Mutating a minibinder against bacterial ferredoxin:thioredoxin reductase

The target is a bacterial ferredoxin:thioredoxin reductase, with this sequence: MMPQLDMNSQEFKDELVKTEKFTDKVCESKGWVYNLNADVNEGVIMGLARHKMLFGKRFCPCFMVESDPAKEGKFKSADDRICPCKPAIEKEIPENGVCHCQIFCTPEYRAAQEA

The starting binder has this sequence: SHRRRLRRLLREIQRLYRRFRRGASDEELIREIDRIKREYGDIGVLPMRIKTRKEIEYWLEFMEFYLRYKLSQ

Predicted starting complex, target first:
Amino acid sequence: MMPQLDMNSQEFKDELVKTEKFTDKVCESKGWVYNLNADVNEGVIMGLARHKMLFGKRFCPCFMVESDPAKEGKFKSADDRICPCKPAIEKEIPENGVCHCQIFCTPEYRAAQEA
Amino acid sequence: SHRRRLRRLLREIQRLYRRFRRGASDEELIREIDRIKREYGDIGVLPMRIKTRKEIEYWLEFMEFYLRYKLSQ
């Protein structure tokens, strides 16, 4: 059962702004760009913000987060799923040009989609 | 219109979640989720791979939350 979150709260709206700035910084830091579909990107940012509010960390929204009953305050969606997740950094973007969630890509990948 | 399609998708998600609560099989639900991903991919449907009943529930809850947020704007 998923915890409840008030989407209309000022706290959530503030986190959306912070999360958008966070993903901007990820792009700047990694040399990535946003992919072309803005609605997909908004959904991913929403999912990151939701996870930050619910779990205290911006776990990738494409992986389910579960409490770890053996470790209070820990989650089964492991630290390597905190955005930008380890699979995206180490394999998906180097090999495919785009991450699993479809939000981050290389400039080359994006240019090829535009052509 | 884009907003009309968002409302239609929300109704589909809510209908699918009712079927989930009423015990519809995982296979039936996953087929419907895959159809939704194909039909509404342009609207930013979460590209999560779904294999388990817990993952089905997570996806449905996230999609409803996201769509209600979009429609409240």
């Amino acid at each position: 059962m998923m915890p409840q979150l008030d989407m209309n709260s000022q706290e959530f709206k503030d986190e959306l702004v912070k999360t958008e700035k966070f993903t901007d910084k990820v792009c700047e830091s990694k040399g990535w760009v946003y992919n072309l579909n803005a609605d997909v990107n908004e959904g991913v940012i929403m999912g990151l913000a939701r996870h930050k509010m619910l779990f205290g960390k911006r776990f990738c929204p494409c992986f389910m987060v579960e409490s770890d009953p053996a470790k209070e305050g820990k989650f089964k969606s492991a630290d390597d799923r905190i955005c930008p997740c380890k699979p995206a950094i180490e394999k998906e973007i180097p090999e495919n040009g785009v991450c699993h969630c479809q939000i981050f890509c290389t400039p080359e990948y994006r240019a090829a989609q535009e052509a | 219109s884009h907003r009309r399609r968002l409302r239609r998708l929300l109704r589909e998600i809510q209908r699918l979640y009712r079927r989930f609560r009423r015990g519809a099989s995982d296979e039936e639900l996953i087929r419907e989720i895959d159809r939704i991903k194909r039909e509404y991919g342009d609207i930013g449907v979460l590209p999560m791979r779904i294999k388990t009943r817990k993952e089905i529930e997570y996806w449905l809850e996230f999609m409803e939350f996201y769509l209600r947020y979009k429609l409240s704007q």

All structures and binding effects described here, however believable, are computed rather than measured.

Round 1 makes the mutations P47R, M48F and E55R in the starting binder, the first parent sequence. Its loop residues Pro47 and Met48 rest on target Cys62, Pro47 also meets Cys101, and Glu55 lies against Met64. Predicted binding is weaker, and the mutations are dropped. Phe48 and Arg55 keep their predecessors' partners, but Arg47 leaves both cysteines to hydrogen-bond with target Gln102. Losing the compact, rigid proline may be costly, although it is not tested alone.

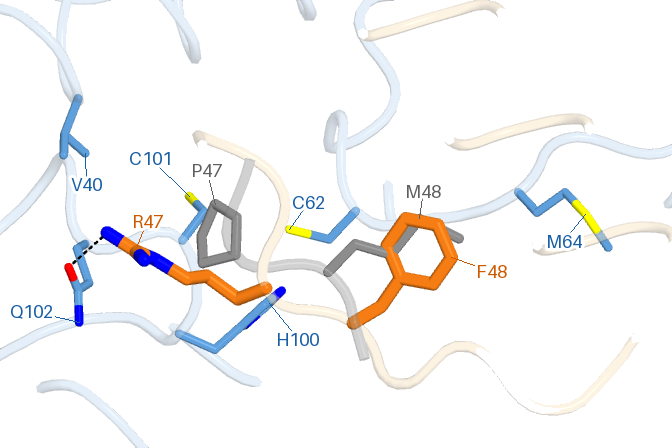
P47R and M48F near target Cys62, Cys101 and Gln102, with old side chains gray, new ones orange and target residues blue. Only one of the repeated predictions is pictured each time, with dashes for its possible hydrogen bonds; a bond that most other predictions lack is treated as absent in the text.

Round 2 tries E57K in the binder's third helix, where Glu57 only grazes target Met1. Predicted binding is essentially unchanged, so the parent sequence stays. Lys57 finds no lasting partner, which suggests that charge matters little here.

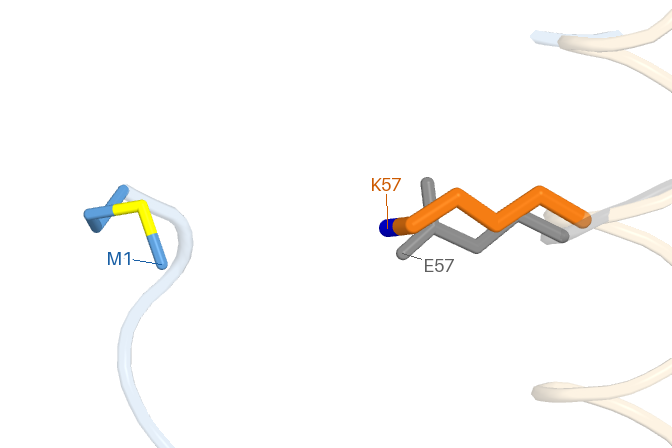
E57K beside target Met1.

Round 3 brings K54R to the same helix, at a lysine that leans on target Met64. The variant ties with the parent sequence by the score and is not kept. Arg54 makes the same contact, presumably because both side chains offer a long aliphatic stem.

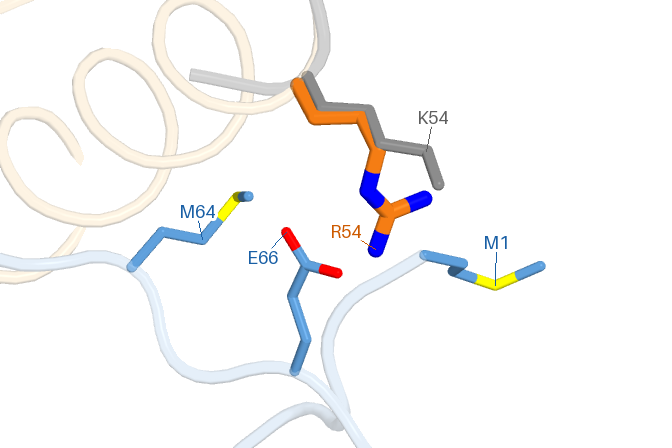
K54R with target Met1, Met64 and Glu66.

Round 4 combines D42E, E55A and S72G. Binder Asp42 brushes target Asn37 and Asp39, Glu55 sits against Met64, and Ser72 skims Asn8. The result is expected to bind about as well as the parent sequence, which is retained. Glu42 remains marginal, Ala55 hardly reaches Met64, and Gly72 makes no persistent contact. None of the original contacts seems essential.

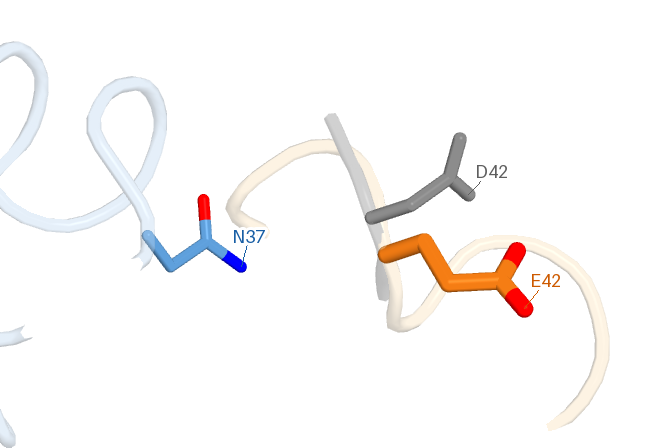
D42E next to target Asn37.

In round 5, F62L replaces a binder ring lying across Met46, Gly47 and Arg50 of a target helix. Predicted binding hardly moves, and Phe62 stays. Leu62 holds only Arg50, so the ring's wider coverage apparently adds little.

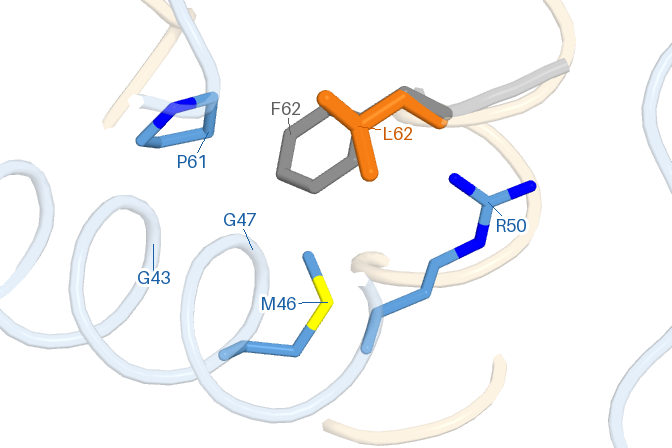
F62L facing target Met46, Gly47 and Arg50.

Round 6 joins L46I, Y58L and K70N. Binder Leu46 packs against target Pro61 and Cys62. Tyr58 touches Met2 and Met64 and hydrogen-bonds to His51 and the Pro61 backbone, while Lys70 forms salt bridges with Asp39 and Glu42. The variant is a far poorer predicted binder and is discarded. The model cannot place it on the target with confidence, so its contacts are unknown. Disturbing loop packing, an aromatic ring and charge pairing at once may simply be too much.

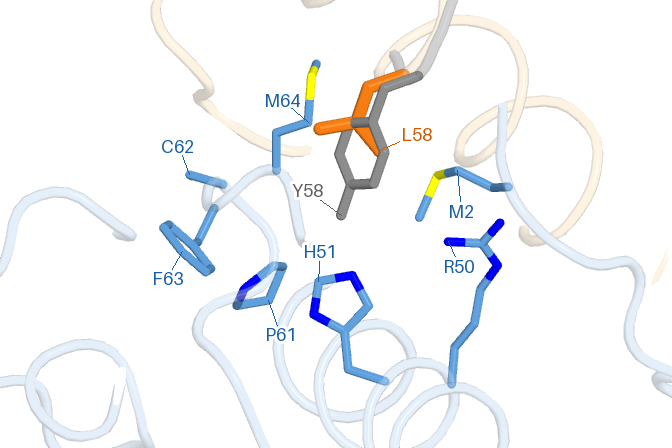
Y58L among target Met2, His51, Pro61 and Met64.

Round 7 tests Y69V near the end of the binder's third helix, where Tyr69 covers target Met7, Phe12, Leu16 and Met46. The two sequences are about level by the score, and the parent sequence stands. Val69 keeps only the methionines, and binder Lys70 picks up Met46 as Phe62 and Phe65 lose it. A small hydrophobic residue appears adequate here.

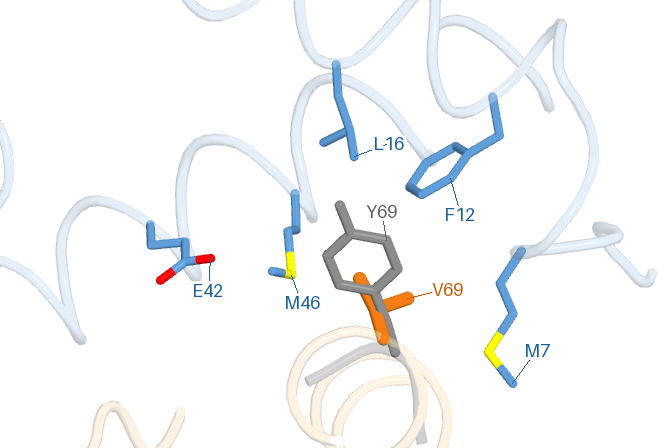
Y69V with target Met7, Phe12, Leu16 and Met46.

Round 8 pairs Y58F with E61D. Binder Tyr58 packs on target Met2 and Met64 and hydrogen-bonds to His51 and the Pro61 backbone; Glu61 also touches Met2. The double mutant is expected to be a stronger binder and becomes the parent sequence. Phe58 gives up the hydrogen bonds but nestles among target Met2, His51, Phe63 and Met64. Asp61 still meets Met2, and the backbone of binder Pro47 gains a hydrogen bond to target His100. The hydroxyl seems dispensable, but either mutation could account for the gain.

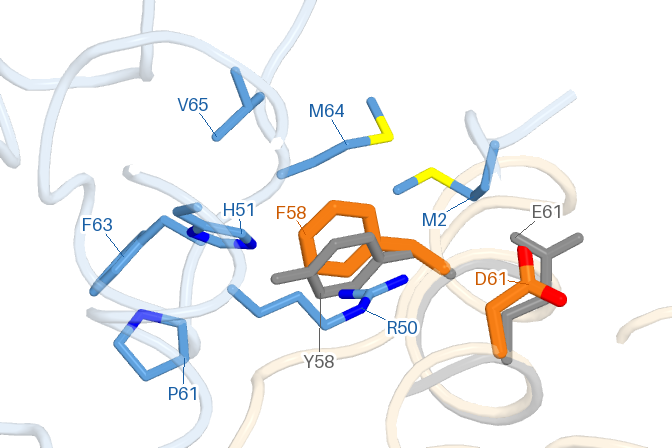
Y58F and E61D near target Met2, His51, Phe63 and Met64.

Round 9 introduces Y69W, at the tyrosine spanning target Met7, Phe12, Leu16 and Met46. Predicted binding is stronger, and the mutation is carried forward. Trp69 keeps Leu16 and both methionines, and exchanges Phe12 for target Glu42. Since valine roughly matches tyrosine, size alone is a poor explanation; the broad indole may fit this largely nonpolar surface particularly well.

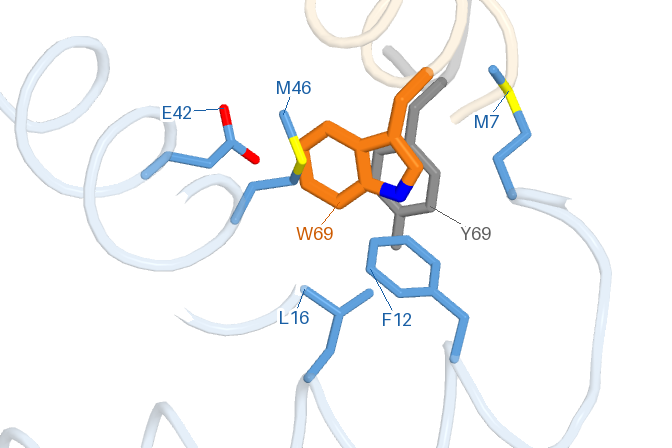
Y69W against target Met7, Leu16, Glu42 and Met46.

Round 10 makes the reversion F58Y, at the ring surrounded by target Met2, His51, Phe63 and Met64. The score shows no real difference, so Phe58 remains. Tyr58 recovers its hydrogen bonds to His51 and the Pro61 backbone and packs on Pro61 and Met64. Those bonds may only repay the cost of stripping water from the hydroxyl. The tie also cautions against crediting round 8 to Y58F alone.

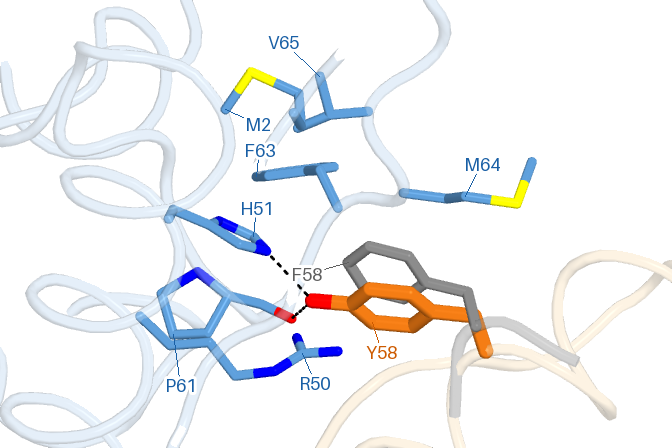
F58Y with target His51, Pro61 and Met64.

Round 11 applies E57R and F65D. Binder Glu57 is barely within reach of target Met1, whereas Phe65 contacts Leu5, Met7, Phe12, Met46 and Arg50. The variant is an equally good predicted binder, more or less, and is set aside. Arg57 has no stable partner. Asp65 touches Met7 and forms a salt bridge with Arg50, while binder Trp69 reaches target Phe12. These new contacts may offset the loss of the ring.

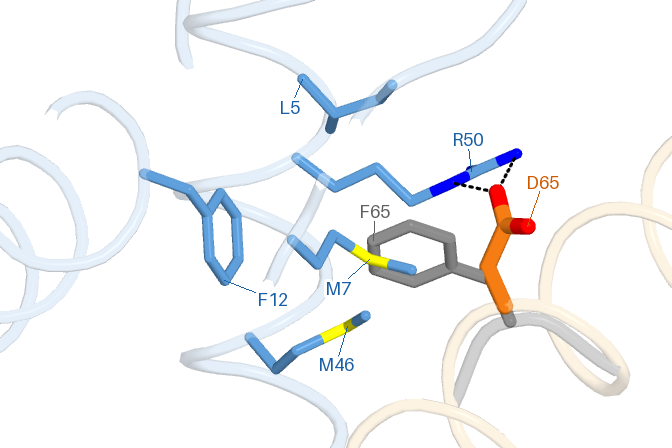
F65D near target Met7 and Arg50.

Round 12 groups R49K, E55L and E57F. Binder Arg49 and Glu57 lightly touch target His100 and Met1, respectively, and Glu55 rests on Met64. Predicted binding is much weaker, and the parent sequence is kept. Lys49 has no steady contact, Leu55 stays on Met64, Phe57 reaches Met2, and binder Asp61 gains a salt bridge to target Arg50. These contacts do not explain the fall.

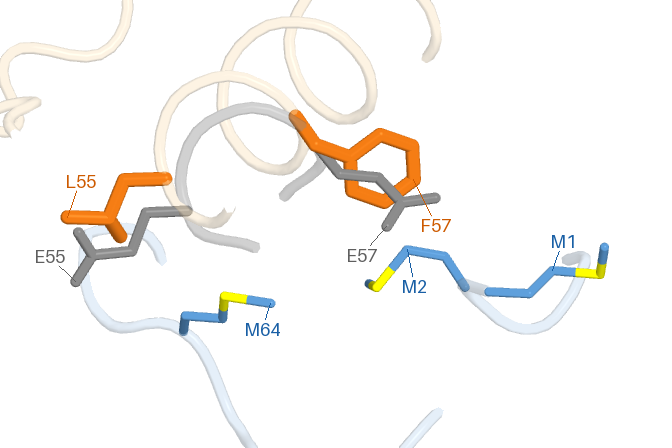
E57F and E55L beside target Met1, Met2 and Met64.

Round 13 consists of H2K, F20L and F65V. In the binder's first helix, His2 grazes target Asp39 and Phe20 has no regular target contact. Phe65 lies against target Leu5, Met7, Phe12, Met46 and Arg50. This variant is superior by the score and takes over as the parent sequence. Lys2 forms a salt bridge with Asp39, Leu20 makes no lasting contact, and Val65 touches just Met7 and Arg50. Binder Ser72 also gains a hydrogen bond to target Asn8. The new charge pair and reduced bulk next to Trp69 could both help, but neither is isolated.

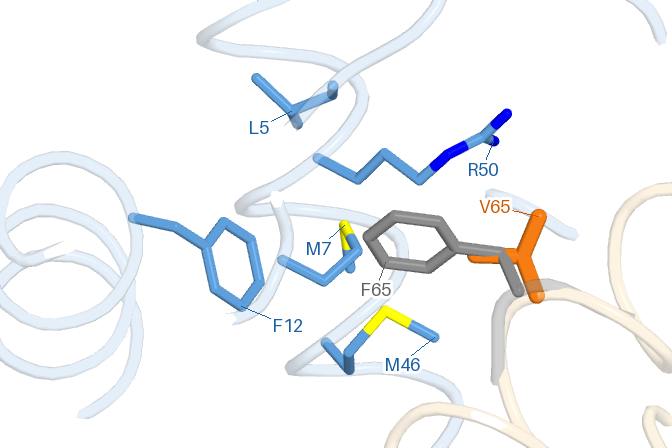
F65V among target Leu5, Met7, Phe12, Met46 and Arg50.

Round 14 couples E12Q with V65F. Binder Glu12 has no settled contact with the target, and Val65 meets Met7 and Arg50. The pair is inferior by the score and is rejected. Gln12 likewise has no partner, while Phe65 regains Leu5, Phe12 and Met46. However, binder Pro47 loses target Val40 and Gln102, and the Gly41 backbone loses its hydrogen bond to target Asn37 as binder Asp42 gains one. A shifted loop may be responsible, and either mutation could cause it.

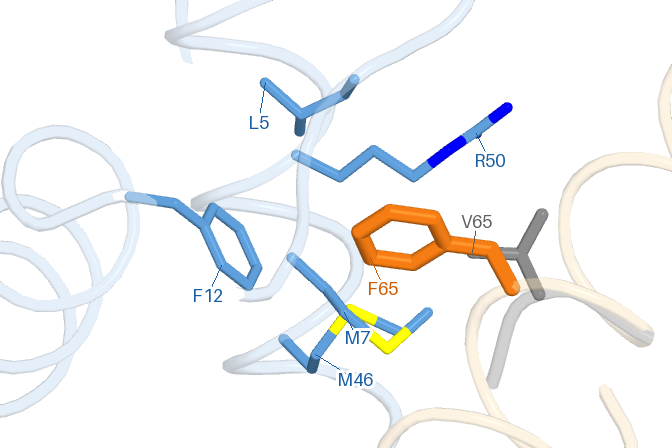
V65F with target Leu5, Met7, Phe12, Met46 and Arg50.

Round 15 tries R49V, F62H and V65F. Binder Arg49 skims target His100, Phe62 sits on Met46, Gly47 and Pro61, and Val65 on Met7 and Arg50. Predicted binding is about the same, leaving the parent sequence in place. Val49 and His62 make only glancing contacts, and Phe65 resumes its broad packing. That packing may compensate for the looser His62; in any case, phenylalanine at 65 is not always a liability.

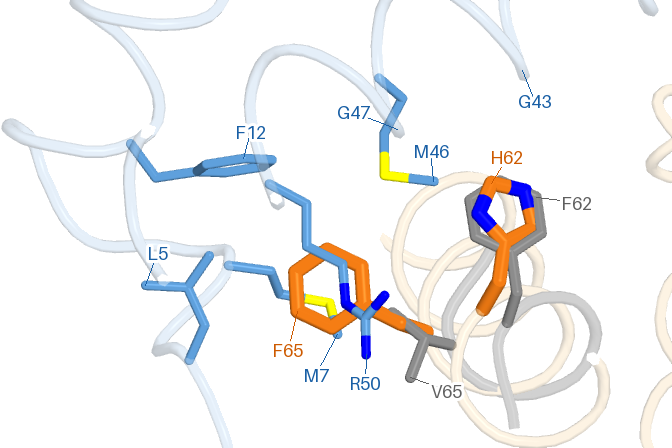
V65F and F62H near target Met7, Met46, Gly47 and Arg50.

Round 16 makes D42G, P47L and Y66R. Binder Asp42 brushes target Asn37 and Asp39, and Pro47 fits against Val40, Cys62, Cys101 and Gln102. Tyr66 packs on target Glu42, Gly43 and Met46 and hydrogen-bonds to Glu42 and the Asp39 backbone. The variant is expected to be a much weaker binder and is dropped. Gly42 remains peripheral, Leu47 trades the proline's packing for a backbone hydrogen bond to His100, and Arg66 loses Glu42. The links from binder Gly41 to Asn37 and from Lys70 to Asp39 also vanish. Adding glycine and removing proline may loosen the loop, though Y66R could share the blame.

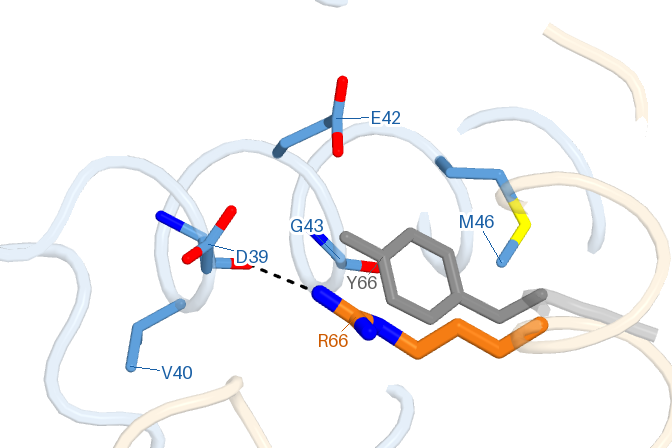
Y66R beside target Asp39, Glu42, Gly43 and Met46.

The best design is the one from round 13, carrying H2K, F20L, Y58F, E61D, F65V and Y69W. It has a confidently modelled interface and is a far better predicted binder than the start. Its sequence is: SKRRRLRRLLREIQRLYRRLRRGASDEELIREIDRIKREYGDIGVLPMRIKTRKEIEFWLDFMEVYLRWKLSQ

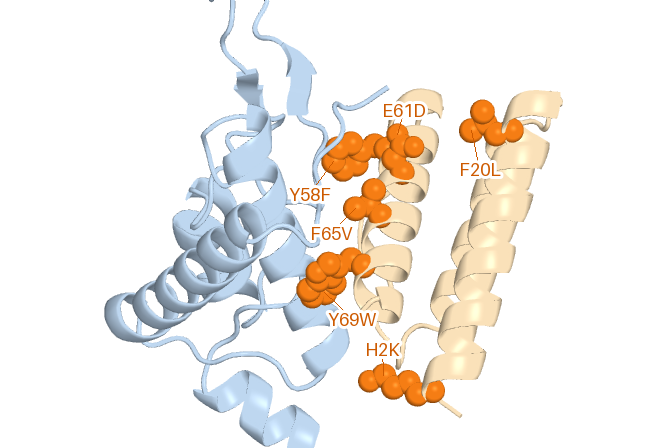
The final complex, with the target pale blue, the binder pale orange and side chains that differ from the start as orange spheres.

Against this target, the predictions favor a binder whose third helix lays hydrophobic side chains on a methionine-rich surface. Tryptophan at binder position 69, over target Met7, Leu16 and Met46, is the only single mutation to improve predicted binding. Either phenylalanine or tyrosine suits position 58, by target Pro61 and Met64. Positions 62 and 65 are more forgiving: leucine serves at 62, and a small residue suffices at 65. The best design meets the target's acidic Asp39 and Glu42 with Lys70 and the hydrogen bonds of Tyr66, and adds Lys2 against Asp39. Its Leu46, Pro47 and Met48 cover target Cys62.

The predictions argue against replacing binder Pro47, changing positions 46, 58 and 70 together, or combining R49K with hydrophobic residues at 55 and 57, although each warning rests on grouped mutations. They also give no reason to chase extra contacts for their own sake, since added packing and hydrogen bonds often leave predicted binding no stronger.